Client: Which surface of the bacterial transcriptional regulator MraZ does this minibinder cover?

The target: MDYFQRKLDDKRRLTIPSELREEFSSGVVITRGFKKYLHMYPKAVWDQLVEPELQGSILDETIADLNVKFRYGKIEAEMDVKQGRIVIEQNLLDYSEIDRELVAVRAGKYWRLMKP

The starting binder: GLTPEDIEKLNLSQIVDLFDHAPLSVAELRSMAEKLKRKGNPFFEMLARAMLKDRRAADAANQ

Structure prediction before any mutation:
């Protein structure tokens, strides 16, 4: 599956399609992306590819700026056991201008979330 | 637009800002991806290459 569309429920929860739940079995990370998109990563991908590139000296303002960009509003959680749902933090919905509906598209090792 | 020489002078935060705010061409994104590969930034290289793919698709659709 490389594409899906979903409505968030009244508690701002995204239901992960059942065929993707193994991919996200390590957990789900959602961050700000670029140009009003959100990024959704399997936690294993975040830990292995993204987290190392956010490390560096706390005195390096370039590293600090990157950490602020990717950590502001970031969520990291397990899907709920029964229905594979994850809450999207309101700051991320505001940033992306997602109201109730979103589109998710596979972008390599992560997913882009955007308004339809 | 940005030349390869201009891109060589950018730090990582400046490249990330351009990903957000600039309408980057295929040539610019390719140069950024190549630089990010040389500098050992595999996540940011992956992002540049994803944007490159998007830009190529957009350019082809406008033909």
């Amino acid at each position: 599956m490389d594409y899906f569309q979903r409505k968030l429920d009244d508690k701002r929860r995204l239901t992960i399609p059942s065929e993707l739940r193994e991919e996200f079995s390590s957990g789900v990370v959602i961050t700000r992306g670029f140009k009003k998109y959100l990024h959704m990563y399997p936690k294993a991908v975040w830990d292995q590819l993204v987290e190392p590139e956010l490390q560096g000296s706390i005195l390096d303002e370039t590293i600090a700026d990157l950490n602020v960009k990717f950590r502001y509003g970031k969520i990291e959680a397990e899907m709920d056991v029964k229905q594979g749902r994850i809450v999207i933090e309101q700051n991320l919905l505001d940033y992306s201008e997602i109201d109730r509906e979103l589109v998710a598209v596979r972008a390599g090792k992560y997913w882009r979330l955007m308004k339809p | 637009g940005l030349t390869p020489e201009d891109i060589e002078k950018l730090n990582l935060s400046q490249i990330v800002d351009l990903f957000d705010h600039a309408p980057l061409s295929v040539a610019e994104l390719r140069s950024m991806a190549e630089k990010l590969k040389r500098k050992g930034n595999p996540f940011f290289e992956m992002l540049a290459r994803a944007m490159l793919k998007d830009r190529r698709a957009a350019d082809a659709a406008n033909q």

Consultant: It covers a hydrophobic patch around target Phe34, Leu66, Phe70 and Tyr110, bordered by charged Glu53, Lys69 and Arg112, mainly using its second and fourth helices. Every structure and outcome here is a computed prediction, with no assay behind it. Each candidate is compared with the reference, the best design so far.

Client: Binder Asp54, in helix four, forms a salt bridge with target Arg112. What is the outcome of Asp54 to Glu?

Consultant: No meaningful shift is predicted, so Asp stays. Glu makes the same bridge, suggesting that either length of acid can reach.

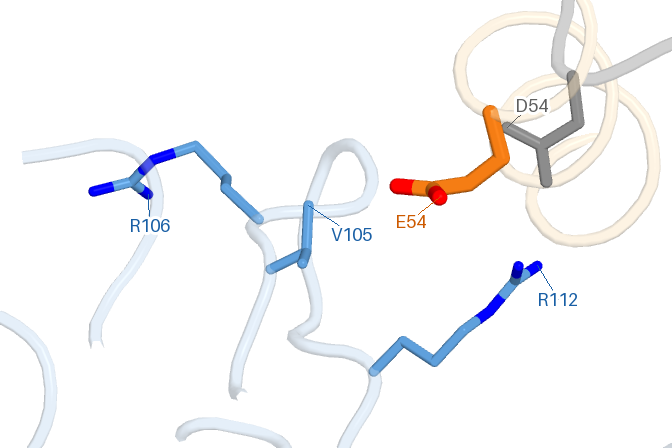
Asp54 to Glu near target Arg112, with the old side chain gray, the new one orange and target residues blue. These views use one predicted model apiece and draw its polar contacts as dashes; the discussion ignores those that don't recur across predictions.

Client: Binder Asp20 touches target Phe34, hydrogen-bonds to the Lys35 backbone and pairs with Lys69. Binder Phe43 nestles among target Tyr41, Leu49, Val50, Glu53 and Phe70. Do Asp20 to Leu and Phe43 to Ala together improve binding?

Consultant: No, predicted binding is far worse, and no reliable pose emerges. Losing polar bonds and losing a large ring could both hurt, but this candidate cannot separate them.

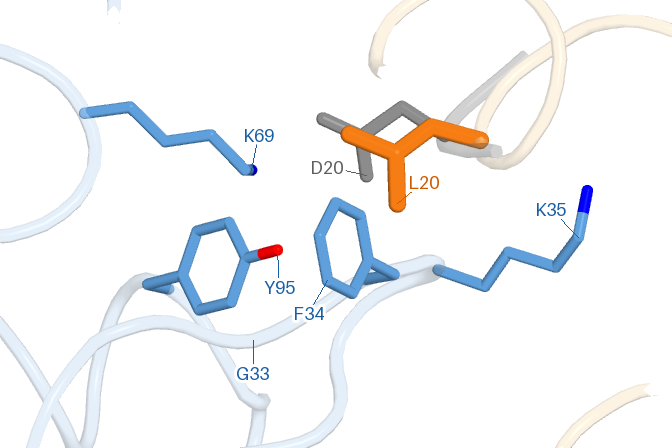
Asp20 to Leu, overlaid on the reference pose, near target Phe34, Lys35 and Lys69.

Client: Binder Pro42, in helix four, rests against target Glu53. Assuming Pro42 to Ala, is binding predicted to drop?

Consultant: No, it is predicted to stay level, and Pro remains. The Ala backbone and binder Asn41 hydrogen-bond to target Glu53, and binder Ser13 to target Asp65. A small replacement seems tolerated, though these bonds bring no net gain.

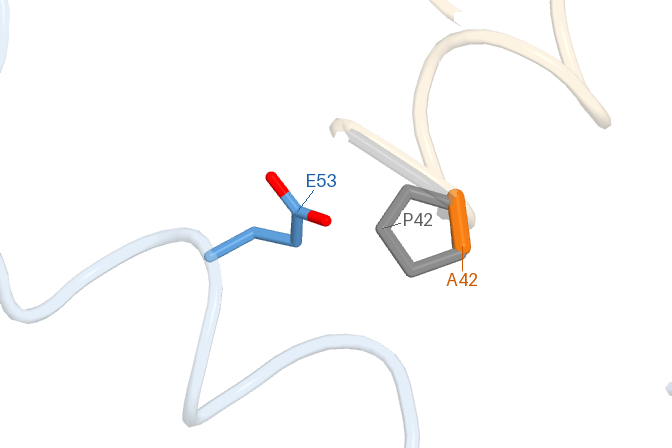
Pro42 to Ala beside target Glu53.

Client: Binder Ala50, also in helix four, only grazes target Tyr110. What comes of Ala50 to Ile?

Consultant: A predicted improvement, making this the reference. Ile packs against target Ala107 and Tyr110, probably filling hydrophobic space that a methyl group leaves open.

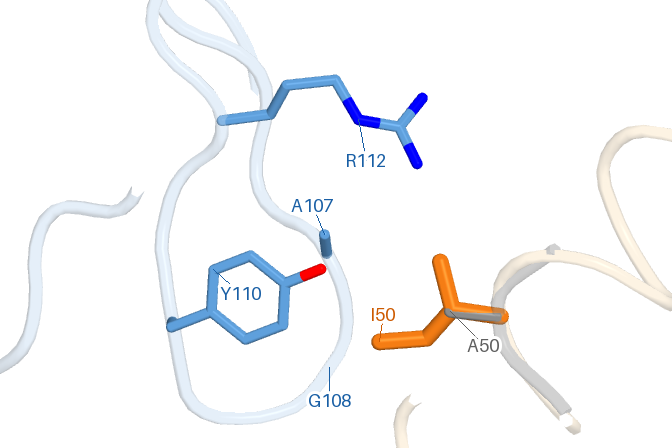
Ala50 to Ile near target Ala107 and Tyr110.

Client: Binder Phe44 lies against target Glu53, Leu66 and Phe70. Does Phe44 to Leu help?

Consultant: No, it is predicted to bind worse. Its placement is too uncertain to assign contacts, but Leu may fill this site less fully than a broad ring.

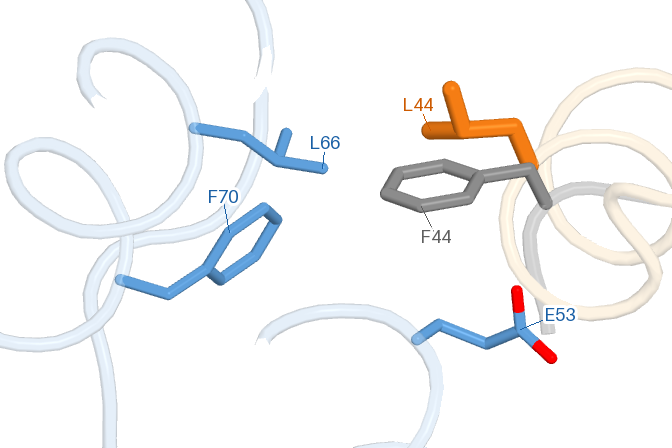
Phe44 to Leu near target Glu53, Leu66 and Phe70.

Client: Binder Phe19, in helix two, leans on target Phe34. With Phe19 to Leu, is binding expected to fall?

Consultant: No, it is expected to hold steady, and the reference keeps Phe. Leu still meets target Phe34, while binder Leu47 gains contact with target His39. An aromatic ring appears optional here.

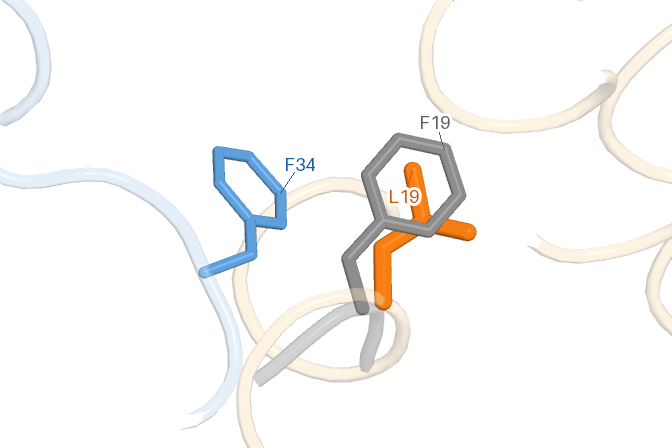
Phe19 to Leu beside target Phe34.

Client: Binder Asn41, in the loop before helix four, hardly reaches target Glu53. What does Asn41 to Ser do?

Consultant: It improves predicted binding and joins the reference. Ser also just brushes that glutamate, while binder Ser13 gains a hydrogen bond to target Asp65. The local contacts don't explain the gain.

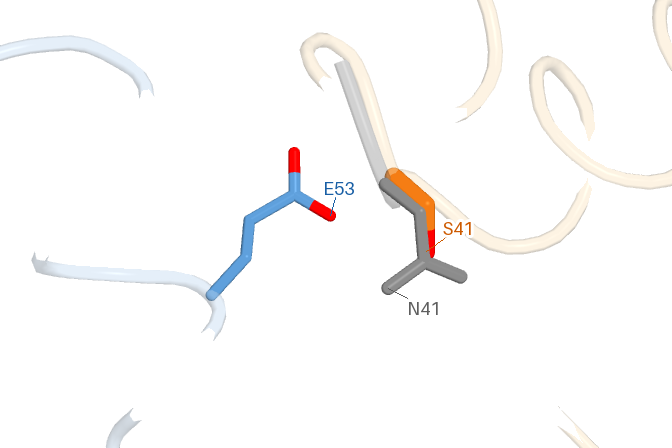
Asn41 to Ser beside target Glu53.

Client: Binder Leu12, in helix two, contacts target Leu66. Does Leu12 to Met strengthen binding?

Consultant: No, computed binding is about the same, so Leu stays. Met touches target Thr62 instead, perhaps an even trade.

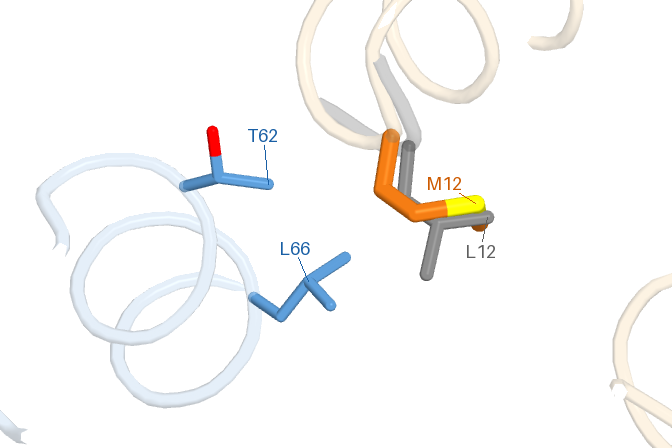
Leu12 to Met near target Thr62 and Leu66.

Client: Binder Pro42 now touches target Leu49 as well as Glu53. Suppose we take Pro42 to Met: does binding drop?

Consultant: Yes, it is predicted to drop. The Met backbone and binder Ser41 hydrogen-bond to target Glu53, but proline's packing is gone. Since Ala is tolerated, the longer side chain may be the difficulty.

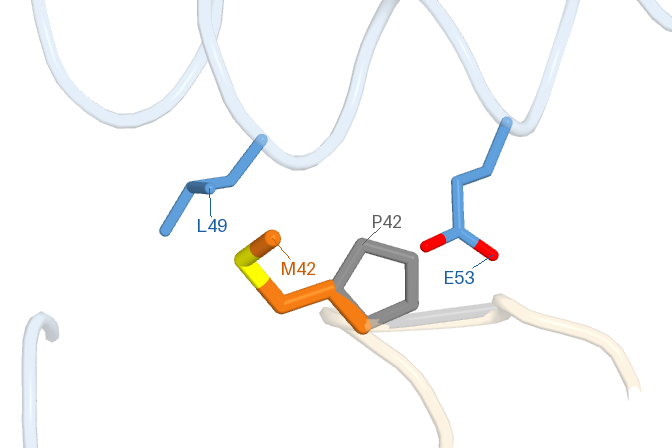
Pro42 to Met near target Leu49 and Glu53.

Client: Binder Ser41 makes only glancing contact with target Glu53. What is the effect of Ser41 to Asp?

Consultant: A large predicted reduction, without a trustworthy pose. Unlike Asn or Ser, Asp carries a negative charge, which that glutamate plausibly repels.

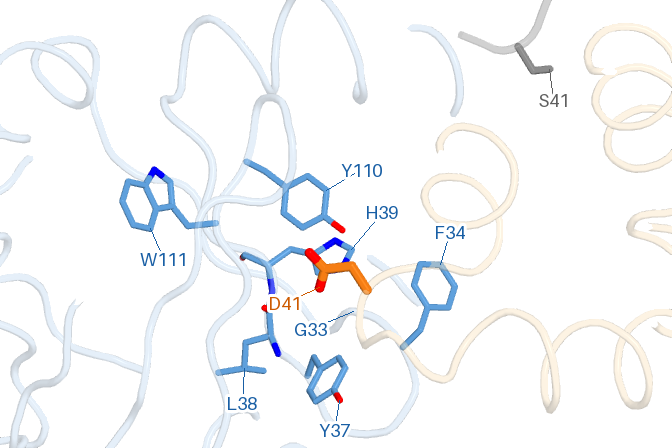
Ser41 to Asp, overlaid on the reference pose, with target Phe34, His39 and Tyr110.

Client: Binder Phe19 and Met51 both touch target Phe34, and the former's backbone hydrogen-bonds to target Lys35. Do Phe19 to Leu and Met51 to His together bind better?

Consultant: Yes, predicted binding goes up, and both carry forward. Each still touches target Phe34, though binder positions 19 and 22 lose their backbone bonds to target Lys35. Leu19 alone is neutral in an earlier reference, which points to His51 or the pairing, but the contacts offer no clear reason.

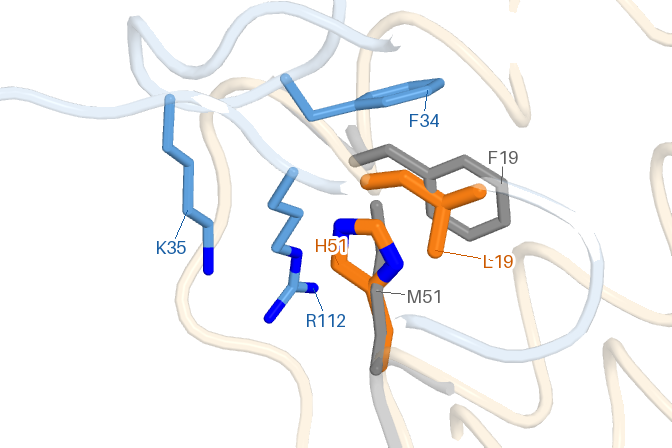
Phe19 to Leu and Met51 to His near target Phe34, Lys35 and Arg112.

Client: Binder Pro42 still sits against target Leu49 and Glu53. Assuming Pro42 to Tyr, is binding predicted to weaken?

Consultant: Yes, the prediction is weaker. Tyr makes only a backbone hydrogen bond to target Glu53, and binder Met46 loses touch with target Leu49. As with Met at this position, bulk seems unwelcome.

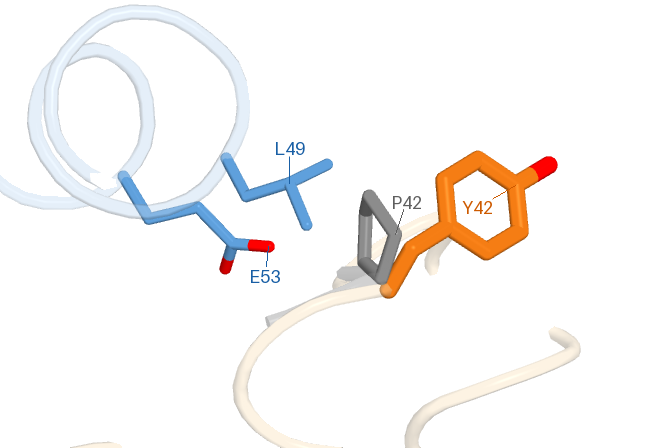
Pro42 to Tyr near target Leu49 and Glu53.

Client: Binder Leu47, in helix four, meets target Phe34 and Tyr110. How does Leu47 to Val fare?

Consultant: It is a predicted improvement and becomes the reference. Val keeps both partners. Binder Ala22 regains its bond to target Lys35, binder Ser41 bonds to target Glu53, and binder Phe43 reaches target Tyr110. Meanwhile, binder Asn11 loses a hydrogen bond to target Thr62, and binder Pro42 leaves target Glu53. The shorter side chain may let its neighbors settle more favorably.

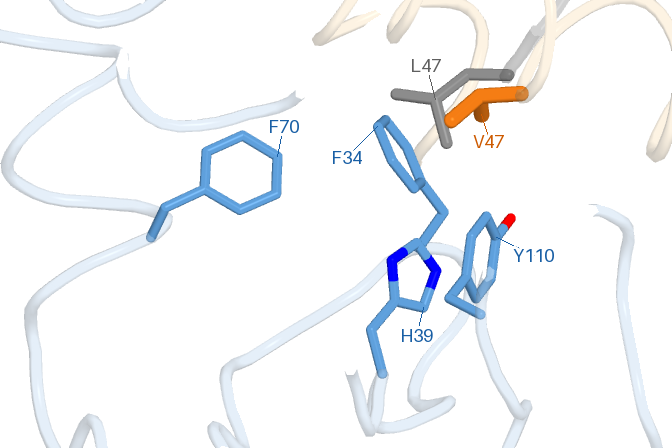
Leu47 to Val near target Phe34, His39, Phe70 and Tyr110.

Client: Binder Asp54 still pairs with target Arg112. Does Asp54 to Tyr make binding better?

Consultant: No, it is predicted to be far worse, with no dependable pose. Tyr lacks the charge shared by Asp and Glu, so the salt bridge probably matters, although bulk could contribute.

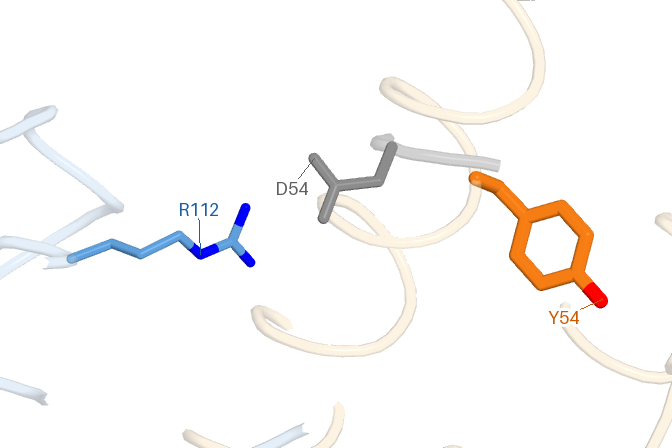
Asp54 to Tyr, overlaid on the reference pose, beside target Arg112.

Client: Binder Leu19 rests on target Phe34. Given Leu19 to Asp, is binding expected to drop?

Consultant: Yes, it is expected to drop steeply. Asp touches target Phe34, bonds to the Lys35 backbone and bridges to Lys69. However, binder Ser13, Val16 and Asp20 lose contacts with target Asp65, Lys69 and Phe34, respectively. The new acid may compete with binder Asp20 while giving up the hydrophobic cover of Phe or Leu.

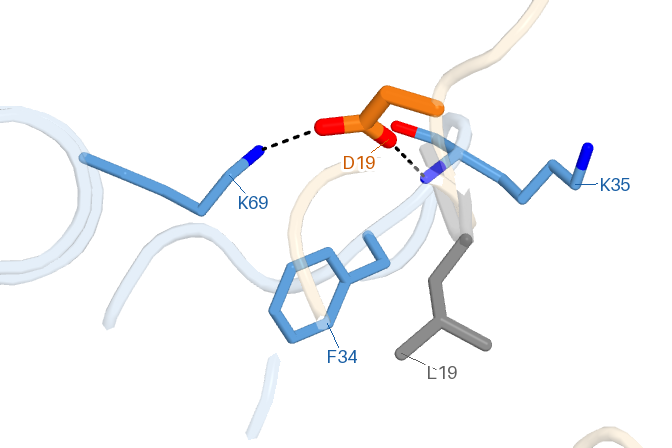
Leu19 to Asp, with the old binder overlaid on the new pose, near target Phe34, Lys35 and Lys69.

Client: Binder Phe43 is now surrounded by target Tyr41, Leu49, Val50, Glu53, Phe70 and Tyr110. What follows from Phe43 to Leu?

Consultant: A reduction in predicted binding. Leu retains target Leu49, Val50 and Glu53, including a backbone bond to the last, but misses the aromatic residues. Reaching them seems to take the larger ring.

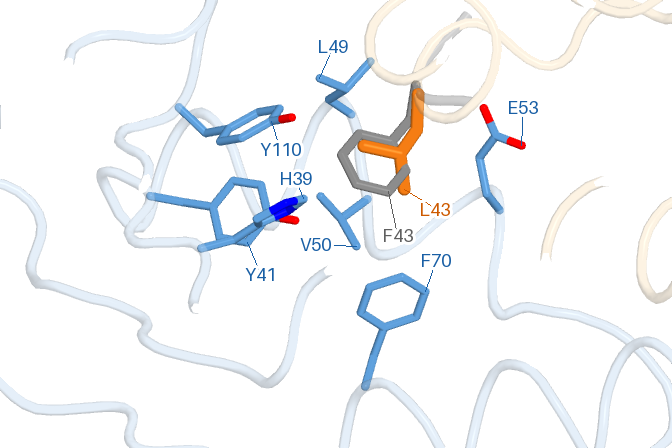
Phe43 to Leu among target Tyr41, Leu49, Val50, Glu53, Phe70 and Tyr110.

Client: Which candidate ranks highest overall?

Consultant: The one combining Phe19 to Leu, Asn41 to Ser, Leu47 to Val, Ala50 to Ile and Met51 to His. It is predicted to bind far better than the start, with a confidently modelled interface.

Its sequence: GLTPEDIEKLNLSQIVDLLDHAPLSVAELRSMAEKLKRKGSPFFEMVARIHLKDRRAADAANQ

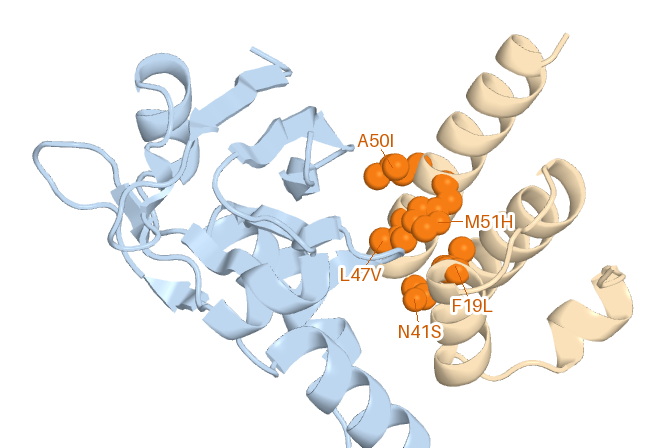
The whole final complex, with the target pale blue, the binder pale orange and side chains that differ from the start as orange spheres.

Client: So what does MraZ want from a binder?

Consultant: The predictions favor a hydrophobic center with acids facing the target's basic residues. On the binder, that means Phe at 43 and 44 against target Phe70, and Ile50 against target Ala107 and Tyr110. Around target Phe34, they favor compact Val47 and a hydrophobic residue at 19, with His51 accompanying Leu19. An acid at 54 pairs with target Arg112, and binder Asp20 with target Lys69, though Asp20 is never changed alone. Near target Glu53, small, neutral Ser41 and Pro or Ala at 42 suit the binder. The predictions argue against bulk at 42, Asp at 19 or 41, Tyr at 54, and trading the ring at 43 or 44 for a smaller side chain.